The surface this binder covers, on a PIN domain-containing protein from Chloroflexota, is made of helices and their adjoining loops, with hydrophobic side chains lying among charged ones. All the structures and binding effects here come from computation, not experiment.

Target sequence: MNDRPPIFVDTGPWIGLMDPRDQWRNDAEREMATLNQQGRILVTTNWVLAEAYTGLVDRISRAAIARLRAMVYESSLIKVVRIDEFIEIAAWRKFLRYDDKDVSMTDCTSFAVMEQFGLNMAFTFDEHFRQVGFLALPQIDQE

Starting binder, a 68-residue miniprotein: MYYKELVKKAKKAKKKYKKEGITDLEEIAKKIVKENKDFIEEEAGEKVDTEEDQLPYVYFFKFLLMLI

Predicted complex (target, then binder):
Amino acid sequence: MNDRPPIFVDTGPWIGLMDPRDQWRNDAEREMATLNQQGRILVTTNWVLAEAYTGLVDRISRAAIARLRAMVYESSLIKVVRIDEFIEIAAWRKFLRYDDKDVSMTDCTSFAVMEQFGLNMAFTFDEHFRQVGFLALPQIDQE
Amino acid sequence: MYYKELVKKAKKAKKKYKKEGITDLEEIAKKIVKENKDFIEEEAGEKVDTEEDQLPYVYFFKFLLMLI
Repeated sequence: MNDRPPIFVDTGPWIGLMDPRDQWRNDAEREMATLNQQGRILVTTNWVLAEAYTGLVDRISRAAIARLRAMVYESSLIKVVRIDEFIEIAAWRKFLRYDDKDVSMTDCTSFAVMEQFGLNMAFTFDEHFRQVGFLALPQIDQE
Repeated sequence: MYYKELVKKAKKAKKKYKKEGITDLEEIAKKIVKENKDFIEEEAGEKVDTEEDQLPYVYFFKFLLMLI
């Protein structure tokens, strides 16, 4: 099903896939297996990856983090969107608009990328994606 | 580390163990780590003697196996 829209991947899943002790490990693994079985293309950003590397620095070795980076950048199934000035400005406007939410600037760059590429689904454990109107995977029974 | 060589090892293992009736990717990943322990330690510059030390590499190979 190569016509299916890509799935945006947030920081939490990257950490959960690489850290054996992460609270989301099992959920991240199950959902990634499902997405792979569906033949889905994945989209993430260099800012999301930077958050993931930083979150992993005290959890796994630097060598293991480097392997994550190599896999993500070299896989034909994963697209890494570089946050340029255009996307950053769009994200900044969202950051100011969401002043009633506890949304990070990185989340806003993710929202801007999803908007630009017409993506409506995110693999994430962050409630903010659902709160701003995206569909969050894995499907969680609390809203 | 040579990512292309890791991909080659993973593809070879996936094909080999599928013929043996082993399709669980975590099981295959554990086998890859055990069979390539010396390579991993030499390239990483760290020991991976315990199951806990091996888990990040098992998860790396499990993830890699999903992508190939």

The binder's third helix makes most of the contacts, reaching the target's Leu17, Met32 and Met71 as well as its Arg21, Glu29 and Arg67. Mutations are always in the binder. Each mutant is built on and compared with the reference, meaning the best design so far.

The Tyr59Arg mutant is predicted to bind better than the starting design. In the third helix, Tyr59 rests against the target's Asp19, Pro20 and Arg25. Arginine keeps the Pro20 contact, forms a salt bridge with target Glu29, and hydrogen-bonds to the backbone of Gly16, Leu17 and Arg25. Its long, positively charged side chain has several hydrogen-bond donors, which probably suits this cluster of acceptors. This becomes the reference.

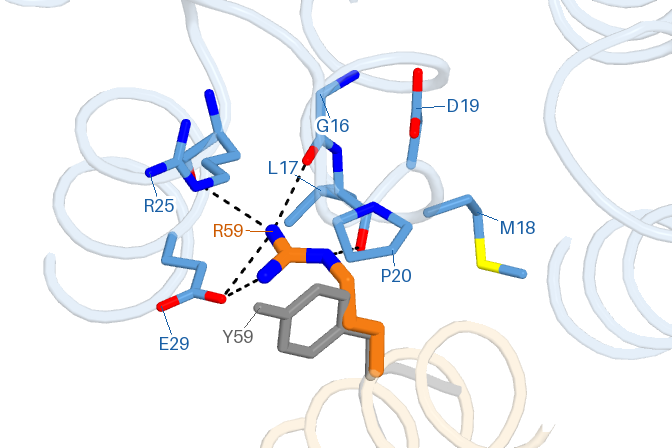
Tyr59Arg near target Gly16, Leu17, Pro20, Arg25 and Glu29, with the old side chain gray, the new one orange and target residues blue. These views use one predicted model apiece and draw its polar contacts as dashes; the text goes by what most predictions agree on, which may be fewer bonds.

Once Ala44Ile + Leu67Val is introduced, the predicted interaction weakens sharply. Binder Ala44, in the second helix, only grazes target Ala63, while binder Leu67 lies against Met71 and Leu77. The mutant has no reliable bound arrangement, so there are no new contacts to read. Both replacements are β-branched and less comfortable in helices, but neither can be singled out.

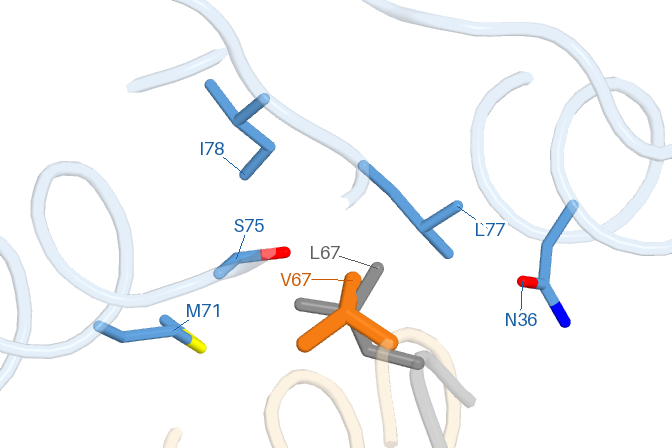
Leu67Val beside target Met71, Leu77 and Ile78.

The thing to know about Phe63Leu is that it strengthens predicted binding. Leucine gives up the ring's contact with target Trp14 but keeps Leu17, Met32 and Met71, and the binder's Phe60 now reaches target Leu68. The smaller side chain may let the third helix settle better into this hydrophobic patch. Leu63 joins Arg59 in the reference.

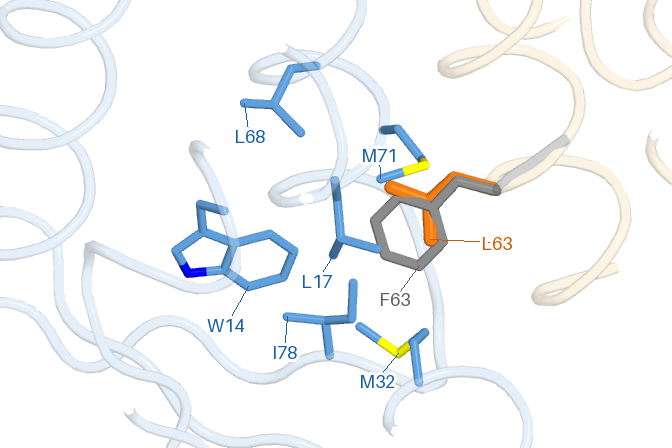
Phe63Leu among target Trp14, Leu17, Met32 and Met71.

Introduced into the reference, Tyr57Asp + Phe60Ile produces a large loss in predicted binding. Binder position 57 trades a hydrogen bond to target Ser61 and packing on Ala64 for a salt bridge with Arg67. Ile60 keeps Met18, Arg67 and Met71 but touches Ala64 in place of Leu68. Elsewhere, binder Glu52 loses its salt bridge to Arg21, and binder Leu55 leaves Pro20. The helix may be seated differently, though this pair alone cannot tell you which mutation is responsible.

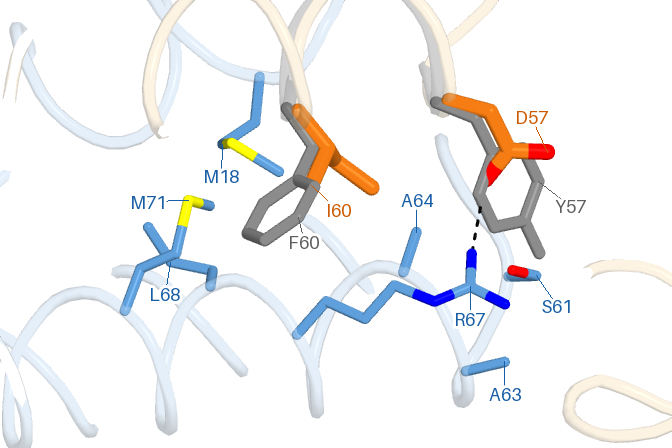
Tyr57Asp + Phe60Ile near target Met18, Ser61, Arg67, Leu68 and Met71.

Predicted binding for Tyr2Leu + Tyr57Asp beats that of the reference. Near the binder's N-terminus, Tyr2 hardly reaches target Arg67, and Leu2 makes no lasting contact. Asp57 again pairs with Arg67, and binder Leu64 picks up Met71. Since Asp57 is compatible with a gain here, Phe60Ile looks the likelier cause of the previous loss. Both Leu2 and Asp57 are carried forward.

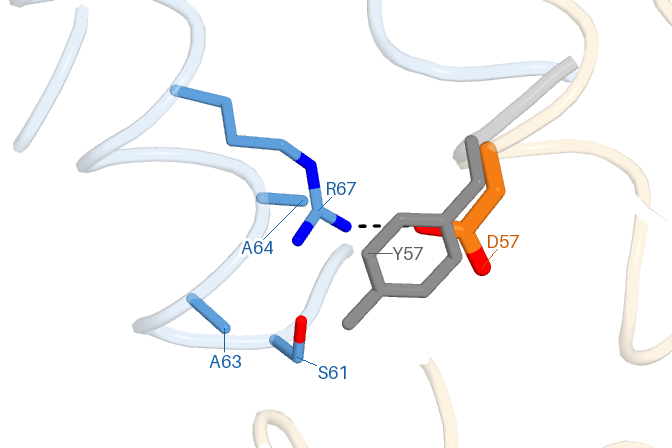
Tyr57Asp beside target Ser61, Ala64 and Arg67.

With Asp57Tyr alone, the modelled interaction weakens. Tyrosine recovers its hydrogen bond to target Ser61 and lies against Ala64 and Arg67, but the salt bridge is gone. This reversal isolates position 57, and suggests that pairing with Arg67's charge is worth more than the ring's broader contact. Asp57 stays.

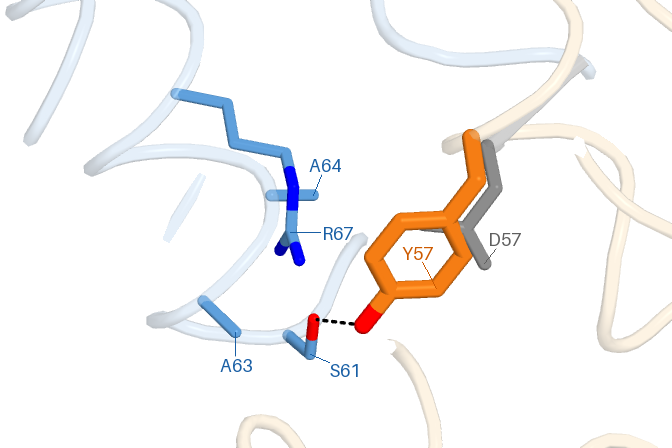
Asp57Tyr beside target Ser61, Ala64 and Arg67.

What Glu52Arg + Asp57Tyr does is lower predicted binding. Tyr57 again exchanges the Arg67 salt bridge for Ser61 and Ala64. In the same binder helix, Arg52 puts a positive charge beside target Arg21, where glutamate had a salt bridge. That looks unfavorable, but Asp57Tyr causes a loss by itself, so the share due to Arg52 is unclear.

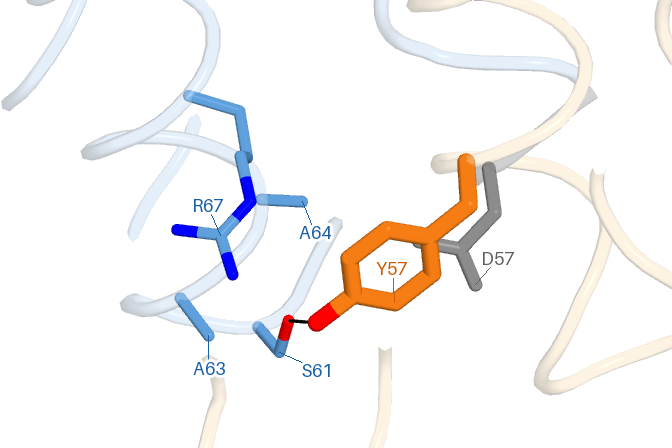
Asp57Tyr, from the Glu52Arg + Asp57Tyr mutant, near target Ser61, Ala64 and Arg67.

Put into the reference, Leu67Met brings a drop in computed binding. Leucine at the end of the binder's third helix now touches only target Met71. Methionine adds Met32, Leu42 and Ile78, with a backbone hydrogen bond to Ser75. These extra contacts don't explain the result. Ordering a more flexible side chain may carry a cost, as may binder Glu26 coming close to the like charge of target Glu29.

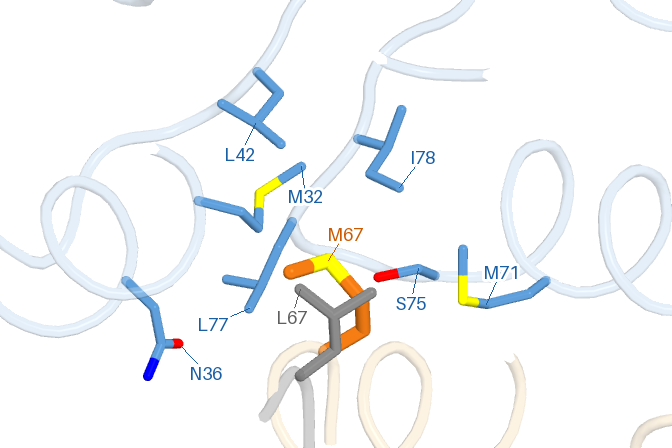
Leu67Met among target Met32, Leu42, Met71, Ser75 and Ile78.

The Glu43Lys mutant falls short of the reference in predicted binding. From the binder's second helix, Glu43 forms another salt bridge with target Arg67, whereas lysine finds no stable partner. Arg67 seems to favor having acids at both binder positions 43 and 57.

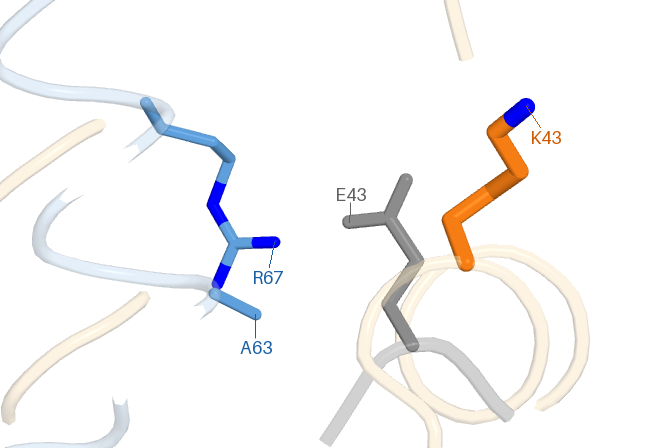
Glu43Lys near target Ala63 and Arg67.

When Tyr3Phe goes in, the predicted interaction gets weaker. The ring, in the binder's first helix, keeps target Ala70, Met71 and Glu74 and adds Arg67, but the whole binder shifts. Its Leu55 and Pro56 leave target Pro20, and its Leu6 leaves Arg67, while its Gln54 gains contacts with Ile60 and Arg67. Tyrosine's hydroxyl may help position the binder, although it shows no hydrogen bond to the target.

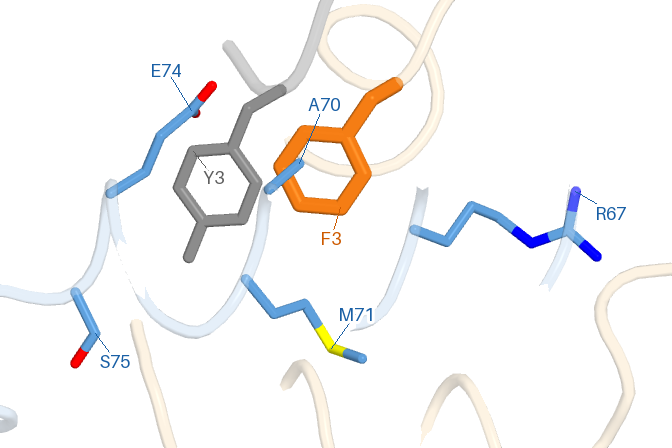
Tyr3Phe against target Arg67, Ala70, Met71 and Glu74.

The thing about Phe60Asp is that it greatly weakens predicted binding. Aspartate gains a salt bridge with target Arg67 but abandons the ring's packing on Met18 and Met71. Binder Glu43 loses its own bridge to Arg67, and binder Leu55 and Pro56 come off Pro20. Taken with the Ile60 mutant, this suggests that the site needs a large hydrophobic ring, even with an arginine next door.

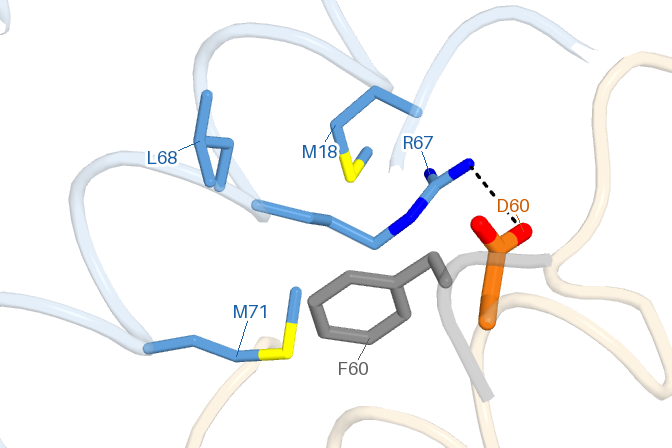
Phe60Asp near target Met18, Arg67, Leu68 and Met71.

Added to the reference, Met1Ser + Lys47Asn produces no net change in predicted binding. Both sit in binder loops, and neither original residue holds a contact with the target. Ser1 just brushes target Glu74, Asn47 stays clear, and binder Leu2 picks up Arg67 and Ala70 without evident benefit. The reference is unchanged.

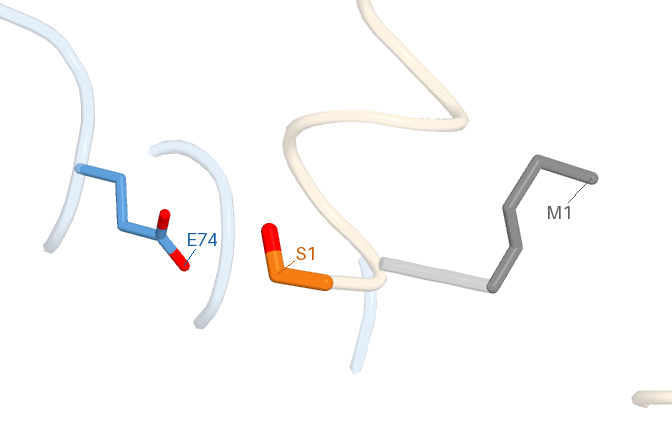
Met1Ser near target Glu74, with the old binder superimposed on the new pose.

Leu2Tyr + Arg59Tyr is expected to bind less well than the reference. Binder position 2 has no lasting contact with either side chain. Tyr59 lies against target Pro20 and Arg25, losing arginine's backbone hydrogen bonds and its Glu29 salt bridge. Binder Glu26 and Lys62 also sit near like charges, the target's Glu29 and Arg25 respectively. Position 59 is the likelier cause, given its effect when changed alone.

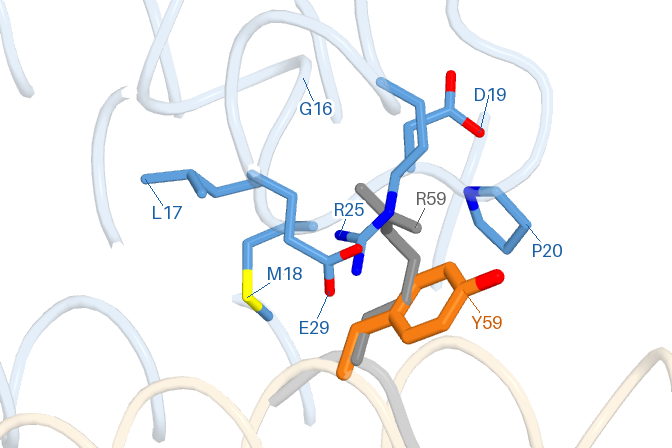
Arg59Tyr near target Gly16, Leu17, Pro20, Arg25 and Glu29.

Once Leu6Met + Leu63Phe is in place, computed binding declines. In the binder's first helix, Met6 lies against target Arg67 just as leucine does. Phe63 regains Trp14 while keeping Leu17, Met32 and Met71. The loss agrees with the earlier preference for Leu63, though Met6 could contribute.

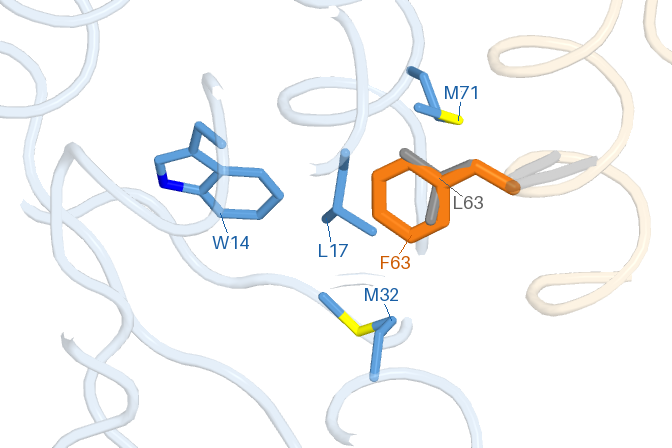
Leu63Phe among target Trp14, Leu17, Met32 and Met71.

The point to take from Glu52Pro is that it cuts predicted binding severely. The salt bridge with target Arg21 disappears, and proline offers no steady contact in return. Proline also restricts the backbone and lacks an amide hydrogen, so some of the cost may come from disturbing the binder's third helix.

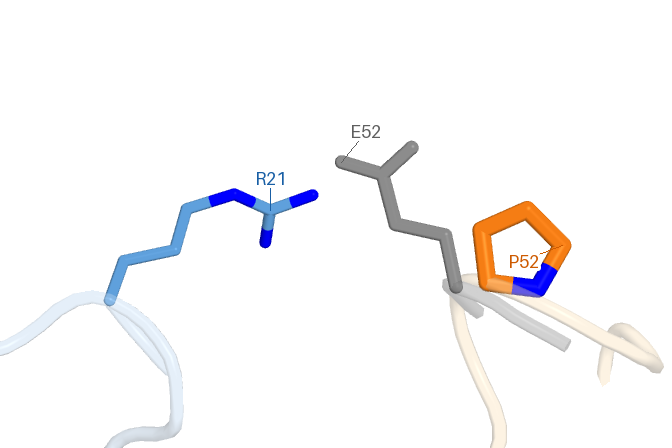
Glu52Pro beside target Arg21.

Introduced together, Glu52Asp + Arg59Tyr produces a steep fall in predicted binding. Asp52 keeps the negative charge but, one carbon shorter, no longer holds target Arg21. Tyr59 again loses arginine's polar network, and binder Leu55 leaves Pro20. The drop exceeds that of Leu2Tyr + Arg59Tyr, hinting that glutamate's reach matters, though Asp52 is not tested alone.

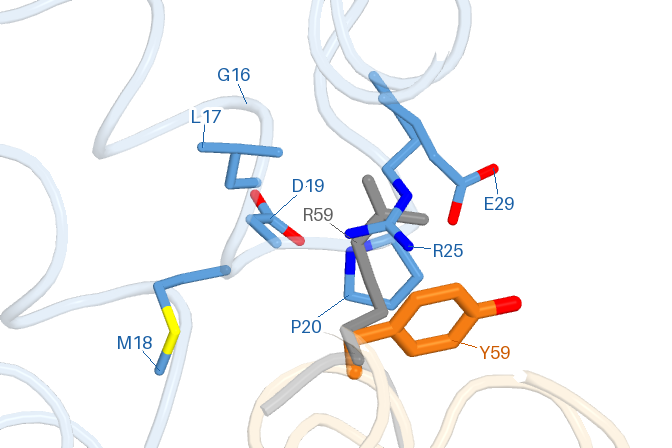
Arg59Tyr, from the Glu52Asp + Arg59Tyr mutant, near target Leu17, Pro20, Arg25 and Glu29.

The best design overall carries Tyr2Leu + Tyr57Asp + Tyr59Arg + Phe63Leu. It has a confidently modelled interface and is predicted to bind far better than the start.

Final binder: MLYKELVKKAKKAKKKYKKEGITDLEEIAKKIVKENKDFIEEEAGEKVDTEEDQLPDVRFFKLLLMLI

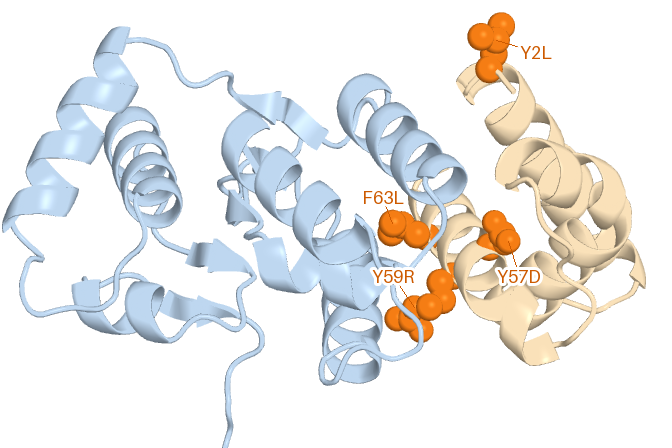
The final complex, with the target pale blue, the binder pale orange and the side chains that differ from the start as orange spheres.

For this target, the predictions favor a hydrophobic helix face bordered by well-placed charges. On the binder, that means Phe60 against target Met18 and Met71, Leu63 against Leu17, Met32 and Met71, and Leu67 and Tyr3 also on Met71. Around them, they favor Arg59 for target Glu29 and the nearby backbone, Glu43 and Asp57 for target Arg67, and the long acidic side chain of Glu52 for target Arg21. Binder Leu55 and Pro56 cover target Pro20, a contact lost in several mutants with weaker predicted binding.

The predictions argue against charge reversal beside the target's arginines, proline at binder position 52, and giving up the ring at 60, even for a salt bridge. They also give no automatic reward for touching more of the target, since Phe63 and Met67 both reach further than leucine and both lower predicted binding.